# Antibody mutations at the surface of a DUF6894 protein

The binder, an antibody Fv, covers one face of a helix and the neighboring strands and loops of a DUF6894 domain-containing protein from Hyphomicrobiales. This surface mixes acidic and hydrophobic side chains. All structures and binding outcomes here are computed, and none has been measured.

Target sequence: MKRYYFDLYNGDGLVSDENGQLFESPEQARAEAIRILHDIARDEMPDRDLVKITLKMRDTGGTQVLEASLTLNAAWTA

Starting design: VH: QVQLQQSRAELARPGASVKMSCKASGYGFRGGYIQWVKQRPGQALEWIGYIIMAMNVVKNNQKFKDKATLTADKSSSTAYMQLSSLTSDDSAVYYCARGNSRRMYWGQGTTLTVSS VL: DIVLTQSPAILSVTPGDSVSLSCRASQSVDNKLHWYQQRSHESPRLLITYASELASGIPSRFSGNGSGTDFTLNINSVETEDFGMYFCQQSKQIPYTFGGGTKLEIK

The predicted pose of the binder on its target:
Amino acid sequence: MKRYYFDLYNGDGLVSDENGQLFESPEQARAEAIRILHDIARDEMPDRDLVKITLKMRDTGGTQVLEASLTLNAAWTA
Amino acid sequence: QVQLQQSRAELARPGASVKMSCKASGYGFRGGYIQWVKQRPGQALEWIGYIIMAMNVVKNNQKFKDKATLTADKSSSTAYMQLSSLTSDDSAVYYCARGNSRRMYWGQGTTLTVSS
Amino acid sequence: DIVLTQSPAILSVTPGDSVSLSCRASQSVDNKLHWYQQRSHESPRLLITYASELASGIPSRFSGNGSGTDFTLNINSVETEDFGMYFCQQSKQIPYTFGGGTKLEIK
């Protein structure tokens, strides 16, 4: 079991995770990072044509080990 | 449509604690910010803090660090605020608000009255 | 904490008038300044976000400008439903803070 921390940037500034979560593997932590990103993006996306949300995963040593971003770009082409 | 339903008005004695709720209705919402704001009659709004339910991350106004405790239950889409060691200064309307500065939905408010 | 000072405290107008409400921050908040309306016995309602962006569903007679420390909310041709309280709020740094408000009342 290893603890990972998730930090969020959505254009309003950085939100740091001080608690973290325990995972059996880095792959499980990565899956949770993507789920968090999707949950937050769902709140943002319906109202805007351009959204970028970034989640950074840190280990207990403070090292960033994953970065995941979700970007919506919508534009009329005609 | 997103609605925030806050718990009913509370009457409490000095020294007690109360726990208020803020439930998103109609559709489960887990990702965004639930913010809490205090408003005493004739006074400015005060920001208490927020919780991001998807991350279980809390940020507090230092002024309320020992007064207010923010928690959430993601499965029921409900945020909670517990106020402890109540005094008459805690008598106010308390609002929850969902979303960030770009999109904001407000609950109807919970009135707390603290009297001996 | 960043202090937001709103002026005037009370603004008495006739429907159809155009008005400007001021919000001054004690230090730069960049463009992270938002405006709310609160009618009597109602929850706050977001009008303007990020100094100048009109919130969804808000009439175009509302507009905002400014950056840094000096911000203005404009109401062009006040309507009867516009009377009430107006607050500015900054989201540059925690704790987020609100101004003391401007009451817009009928003359």

Numbering runs sequentially along each chain. Each variant is built on and compared with the baseline, the best design so far.

## 1. Heavy-chain M55V, light-chain K32R and Y50H

Heavy-chain Met55 nestles among target Phe6, Leu8, Ile36, Ile40 and Leu55. Light-chain Lys32 grazes target Gly11 and Asp12, and light-chain Tyr50 hydrogen-bonds to that aspartate. Under these mutations, predicted binding is far worse. No reliable pose emerges, though valine may be too short for the hydrophobic pocket.

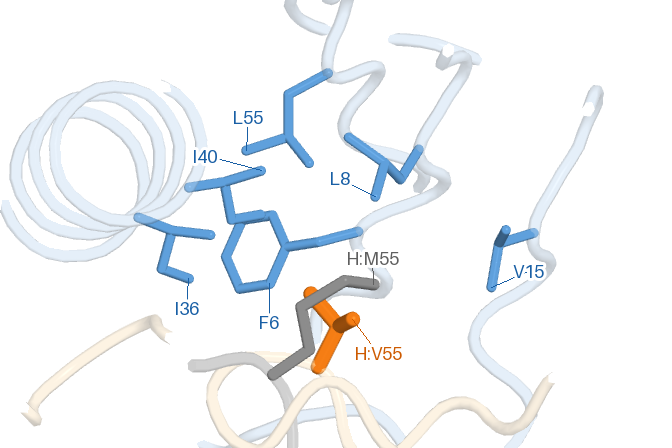
Heavy-chain M55V is shown with target Phe6, Leu8, Ile36, Ile40 and Leu55, with the old side chain gray, the new one orange and the target blue. These views use one predicted model apiece and draw its polar contacts as dashes; the discussion ignores those that don't recur across predictions.

## 2. Heavy-chain Y27Q, light-chain I94L

Heavy-chain Tyr27 rests against target Arg42, while light-chain Ile94 has no lasting contact. This variant scores as beneficial in the prediction and becomes the baseline. Heavy-chain Gln27 only brushes Arg42, and light-chain Leu94 stays clear. Heavy-chain Arg30 now packs against Arg42, and heavy-chain Arg98 hydrogen-bonds to the target Asp43 backbone, so the benefit may be indirect.

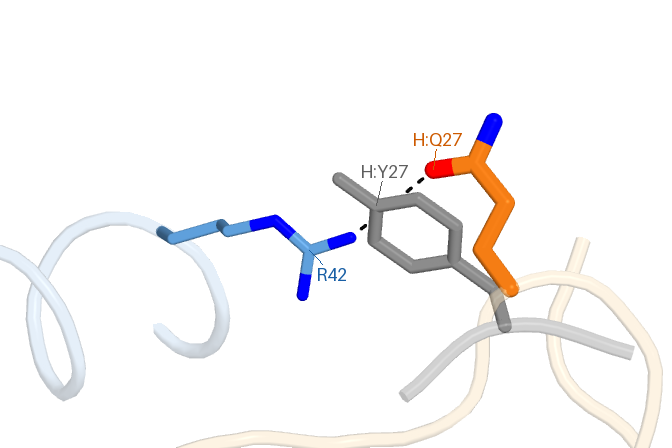
Heavy-chain Y27Q is shown with target Arg42.

## 3. Heavy-chain R30E and N100D

Heavy-chain Arg30 lies against target Asp39 and the like-charged Arg42, and its backbone hydrogen-bonds to target Asp43. Heavy-chain Asn100 skims target Asp12 and Glu44. The pair is evaluated, and the computed call is strongly unfavorable. The model finds no dependable pose, plausibly because two new carboxylates face an acidic surface.

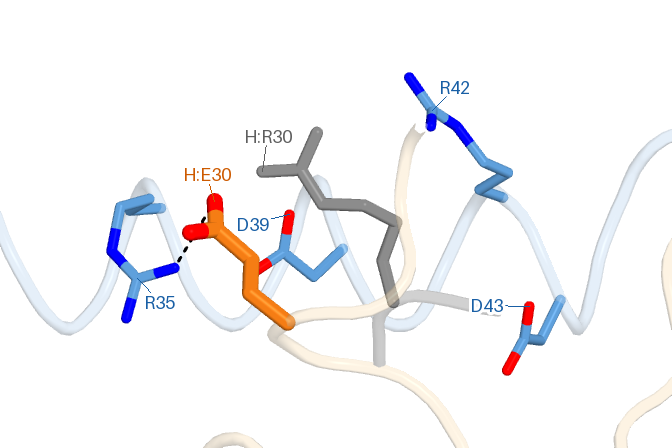
Heavy-chain R30E is shown with target Arg35, Asp39, Arg42 and Asp43.

## 4. Heavy-chain G28Y, G31W and I52L

In the heavy chain, Gly28 has no stable contact, the Gly31 backbone hydrogen-bonds to target Asp43, and Ile52 packs against target Val15. With these mutations, modelled binding is worse. Both new aromatics reach target Arg42, and the tryptophan also covers Asp39, while the leucine makes only glancing contacts. Heavy-chain Arg30 loses its packing on both helix residues, suggesting that the rings displace it.

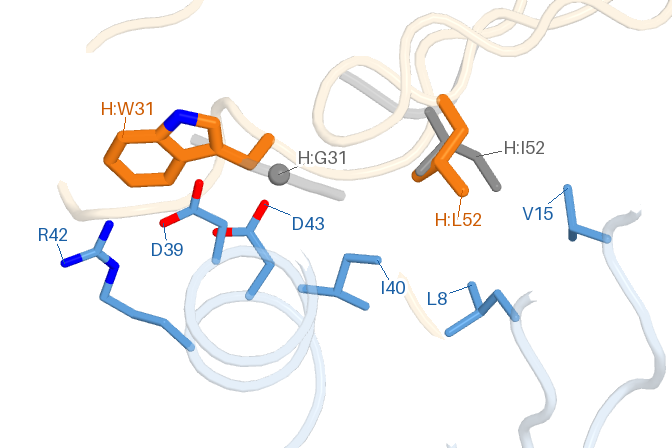
Heavy-chain G31W and I52L are shown with target Leu8, Val15, Asp39, Ile40, Arg42 and Asp43.

## 5. Heavy-chain G32S and R103V

Heavy-chain Gly32 hydrogen-bonds through its backbone to target Asp43, and heavy-chain Arg103 forms a salt bridge with target Asp47. The predicted verdict is detrimental. The serine bonds to Asp43, but heavy-chain Arg30 and Gly31 lose their backbone bonds to it, and the valine forfeits the salt bridge. Either loss could be responsible.

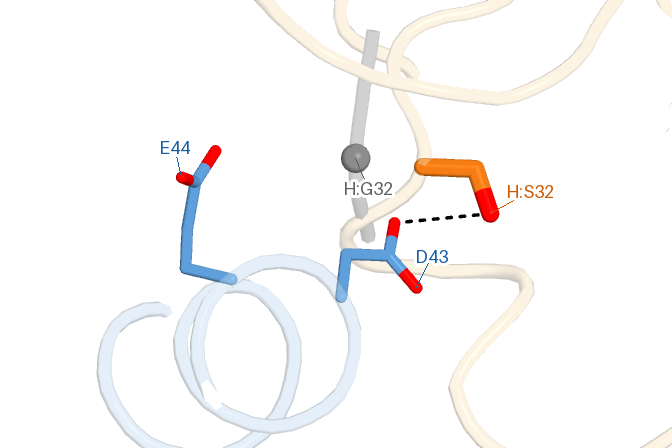
Heavy-chain G32S is shown with target Asp43 and Glu44.

## 6. Heavy-chain M53A, V57L and N100K

In the heavy chain, Met53 makes no steady contact, Val57 packs against target Asp17, and Asn100 lightly touches target Asp12 and Glu44. On evaluation, the predicted effect is favorable, and all three mutations enter the baseline. The leucine spans target Val15 and Asp17, and heavy-chain Ala54 settles against target Asp39, although some packing is lost elsewhere. Neither new alanine nor lysine holds a contact. Leucine's reach may help, as may the added positive charge.

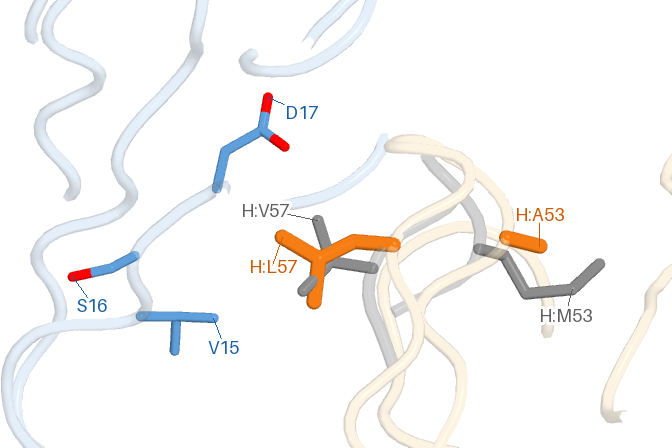
Heavy-chain V57L and M53A are shown with target Val15, Ser16 and Asp17.

## 7. Heavy-chain F29K, A54N and S101L

In the heavy chain, Phe29 grazes target Asp43, Ala54 sits against target Asp39, and Ser101 has no regular partner. Under these mutations, binding is expected to be worse. Only the asparagine engages, bonding to Asp39 and packing against target Ile36. The pose shifts and heavy-chain Met55 loses target Leu8 and Ile40, which may outweigh the new bond.

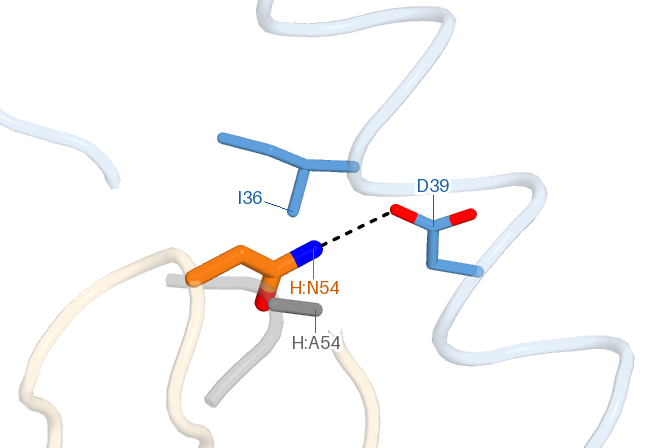
Heavy-chain A54N is shown with target Ile36 and Asp39.

## 8. Heavy-chain G32L and S101M, light-chain Y50F

Heavy-chain Gly32 now only brushes target Asp43, heavy-chain Ser101 is unengaged, and light-chain Tyr50 hydrogen-bonds to target Asp12. The computed verdict is inconsequential, so the baseline stands. The leucine packs against Asp43, the phenylalanine against Asp12, and the methionine stays clear. Heavy-chain Arg30 gains a salt bridge with target Glu32, while heavy-chain Met55 loses target Ile40. Gains and losses may cancel.

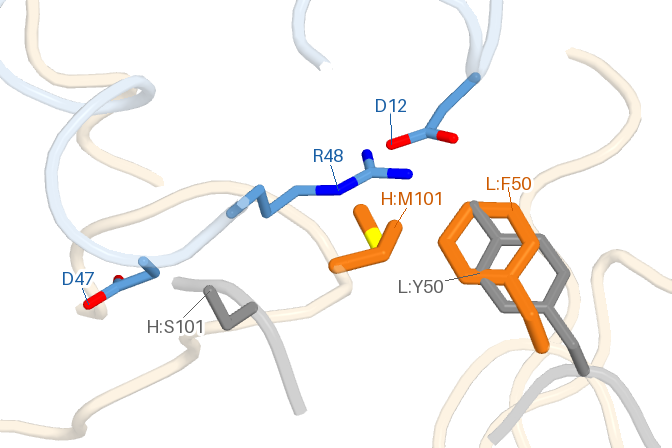
Light-chain Y50F and heavy-chain S101M are shown with target Asp12, Asp47 and Arg48.

## 9. Heavy-chain Y33S, Y50K and L57S

All three heavy-chain residues meet target Val15, Tyr50 only faintly. Tyr33 also hydrogen-bonds to target Asn10, and Leu57 packs against target Asp17. The modelled call is strongly unfavorable. In a shifted pose, the Ser33 backbone bonds to target Glu44, the lysine is unengaged and Ser57 barely reaches the target. Heavy-chain Lys59 loses the target Ser16 backbone. Stripping the packing around Val15 probably loosens this edge.

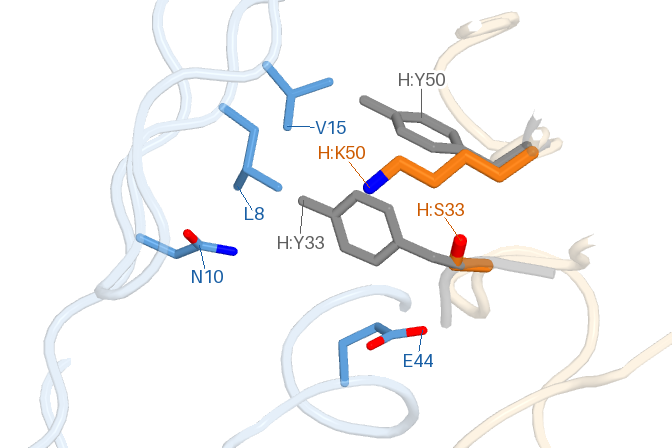
Heavy-chain Y33S and Y50K are shown with target Leu8, Asn10, Val15 and Glu44.

## 10. Heavy-chain F29R, G31N and I52H

Heavy-chain Phe29 skims target Asp43, to which the heavy-chain Gly31 backbone is bonded, and heavy-chain Ile52 grazes target Leu8 and Val15. With these mutations, predicted binding is much worse. The histidine packs against target Ile40 and bonds to Glu44, but the arginine is unengaged and the asparagine loses the Asp43 bond. Heavy-chain Arg30 and Ala54 both stop packing against target Asp39, suggesting a poorer fit along the helix.

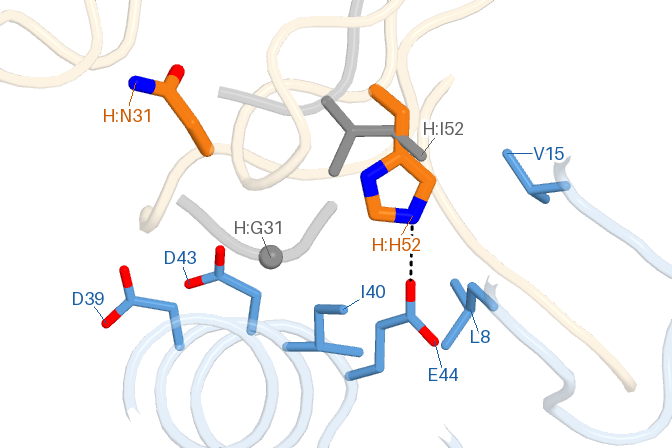
Heavy-chain I52H and G31N are shown with target Leu8, Val15, Asp39, Ile40, Asp43 and Glu44.

## 11. Heavy-chain F29H and G32K, light-chain Y50W

Heavy-chain Phe29 and Gly32 lightly touch target Asp43, and light-chain Tyr50 bonds to target Asp12. The variant scores as highly detrimental in the model. The pose moves: the lysine pairs with Asp43 but approaches the like-charged target Arg42, the tryptophan rests on target Arg48, and the histidine is unengaged. Heavy-chain Ala54 loses target Asp39 and heavy-chain Met55 loses target Ile40, so the new salt bridge may come at the expense of fit.

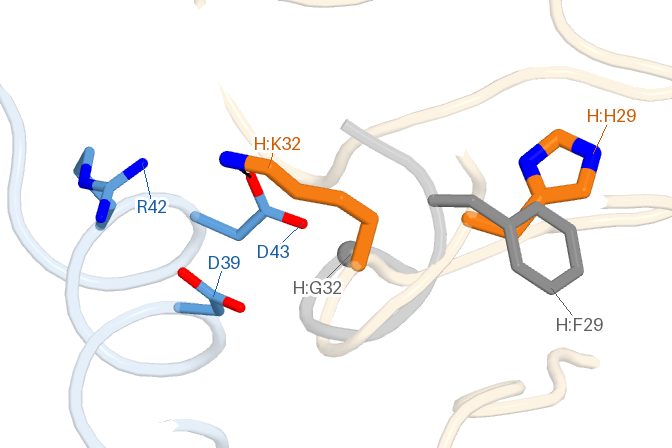
Heavy-chain G32K and F29H are shown with target Asp39, Arg42 and Asp43, with the old binder laid onto the new pose.

## 12. Heavy-chain G31P, M55L and L57N

In the heavy chain, Gly31 bonds to target Asp43, Met55 contacts target Phe6, Leu8, Ile36 and Ile40, and Leu57 covers target Val15 and Asp17. Evaluation gives an unfavorable prediction. The pose shifts, and the asparagine keeps its packing while adding bonds to the target Phe6 and Val15 backbones. However, proline has no amide hydrogen to offer Asp43, and the new leucine reaches only Phe6 and Ile36. These losses probably dominate.

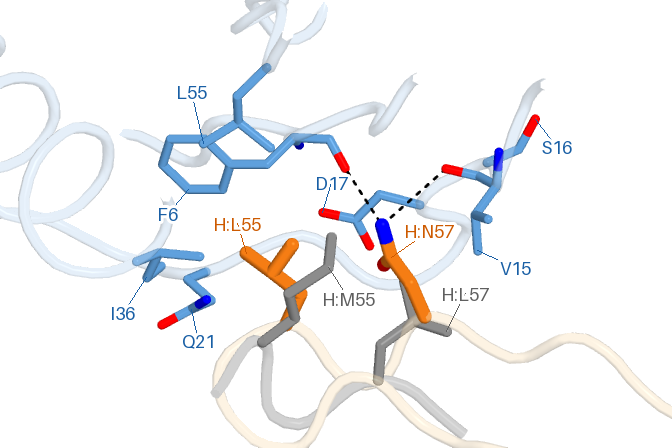
Heavy-chain M55L and L57N are shown with target Phe6, Val15, Ser16, Asp17, Gln21, Ile36 and Leu55.

## 13. Heavy-chain Y33K and G99P, light-chain K92E

Heavy-chain Tyr33 bonds to target Asn10 and packs against Val15, whereas heavy-chain Gly99 and light-chain Lys92 have no steady contacts. Under these mutations, predicted binding is better, and the variant becomes the baseline. The new residues touch little, but heavy-chain Arg98 gains a salt bridge with target Glu44 and a bond to the Asp43 backbone. Heavy-chain Lys59 adds a bond to target Ser16. Proline may steady the neighboring arginine, though no variant isolates its effect.

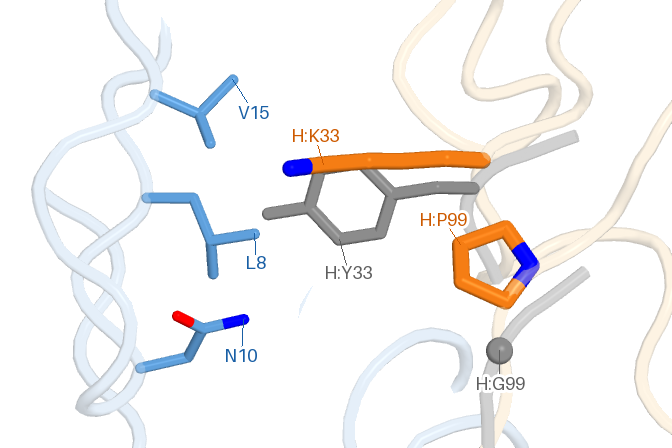
Heavy-chain Y33K and G99P are shown with target Leu8, Asn10 and Val15.

## 14. Heavy-chain G28T, A54N and L57T

In the heavy chain, Gly28 brushes target Asp43, Ala54 rests on target Asp39, and Leu57 covers target Val15 and Asp17. The computed verdict is strongly detrimental. Thr28 is unengaged, the asparagine moves to target Ile36, and Thr57 retains only faint contacts. Despite some gains elsewhere, heavy-chain Met55 loses target Ile40, as it did in variant 7, hinting that asparagine beside it disturbs the pocket.

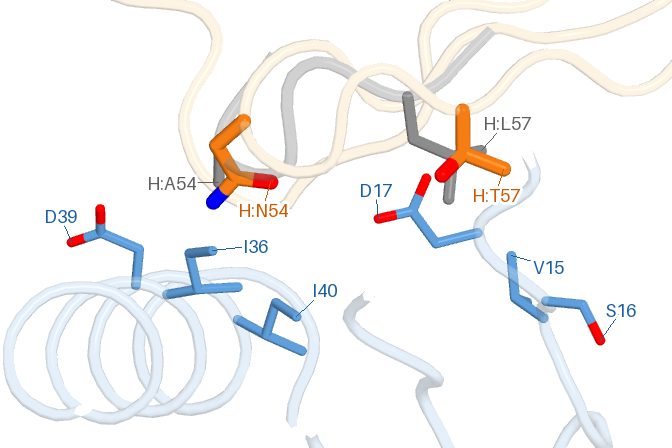
Heavy-chain A54N and L57T are shown with target Val15, Ser16, Asp17, Ile36, Asp39 and Ile40.

## 15. Heavy-chain G31Y, G32N and N56D

In the heavy chain, the Gly31 backbone bonds to target Asp43, Gly32 grazes target Asp43 and Glu44, and Asn56 has no lasting contact. The predicted call is strongly unfavorable. Without a trustworthy pose the cause is uncertain, but crowding at the helix and added negative charge are both plausible.

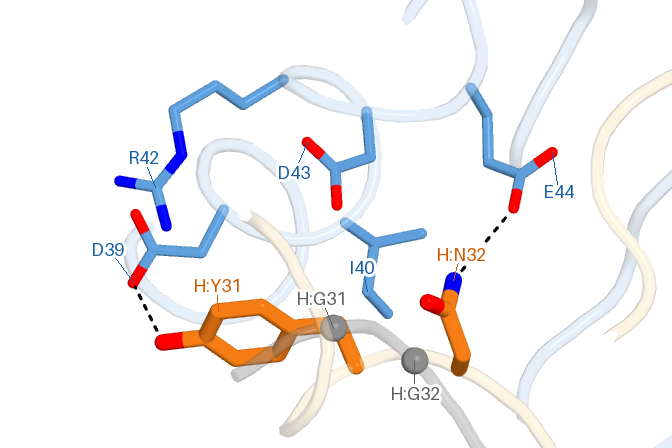
Heavy-chain G31Y and G32N are shown with target Asp39, Ile40, Arg42, Asp43 and Glu44.

## The best design and what the target favors

Variant 13 is the best design, with a confidently modelled interface and far better predicted binding than the start. It carries heavy-chain Y27Q, Y33K, M53A, V57L, G99P and N100K, and light-chain K92E and I94L.

Final design: VH: QVQLQQSRAELARPGASVKMSCKASGQGFRGGKIQWVKQRPGQALEWIGYIIAAMNLVKNNQKFKDKATLTADKSSSTAYMQLSSLTSDDSAVYYCARPKSRRMYWGQGTTLTVSS VL: DIVLTQSPAILSVTPGDSVSLSCRASQSVDNKLHWYQQRSHESPRLLITYASELASGIPSRFSGNGSGTDFTLNINSVETEDFGMYFCQQSEQLPYTFGGGTKLEIK

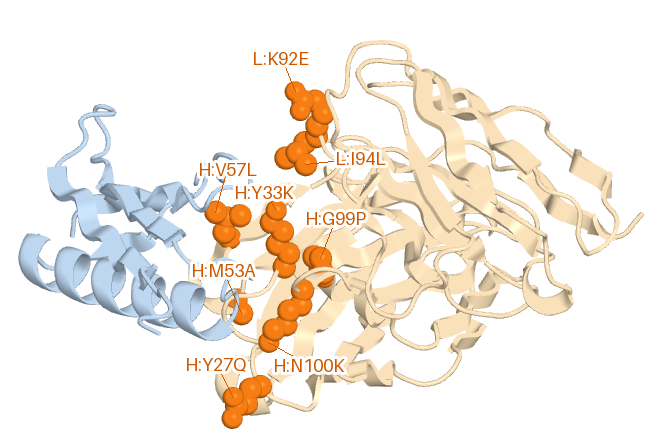
The final complex shows the target in pale blue, the binder in pale orange and the side chains that differ from the start as orange spheres.

Because mutations arrive in groups, preferences at single positions remain inferences. The predictions favor a long, flexible hydrophobic side chain at heavy-chain Met55, lying among target Phe6, Leu8, Ile36 and Ile40. Beside it, they favor a small heavy-chain Ala54 against target Asp39 and heavy-chain Leu57 across target Val15 and Asp17.

Around this core, the models favor positive charges and hydrogen-bond donors. Heavy-chain Arg30 pairs with target Asp39, heavy-chain Arg98 with target Glu44, and heavy-chain Lys59 bonds to target Ser16. Target Asp43 takes backbone bonds from heavy-chain Arg30 and Gly31. Light-chain Tyr50 bonds to target Asp12, although one variant tolerates phenylalanine there.

The predictions argue against replacing heavy-chain Phe29, Gly31 or Met55, enlarging heavy-chain Ala54, making heavy-chain position 57 small or polar, and adding acidic residues that face the target. New polar contacts rarely compensate when the hydrophobic core or the backbone bonds to target Asp43 are disturbed.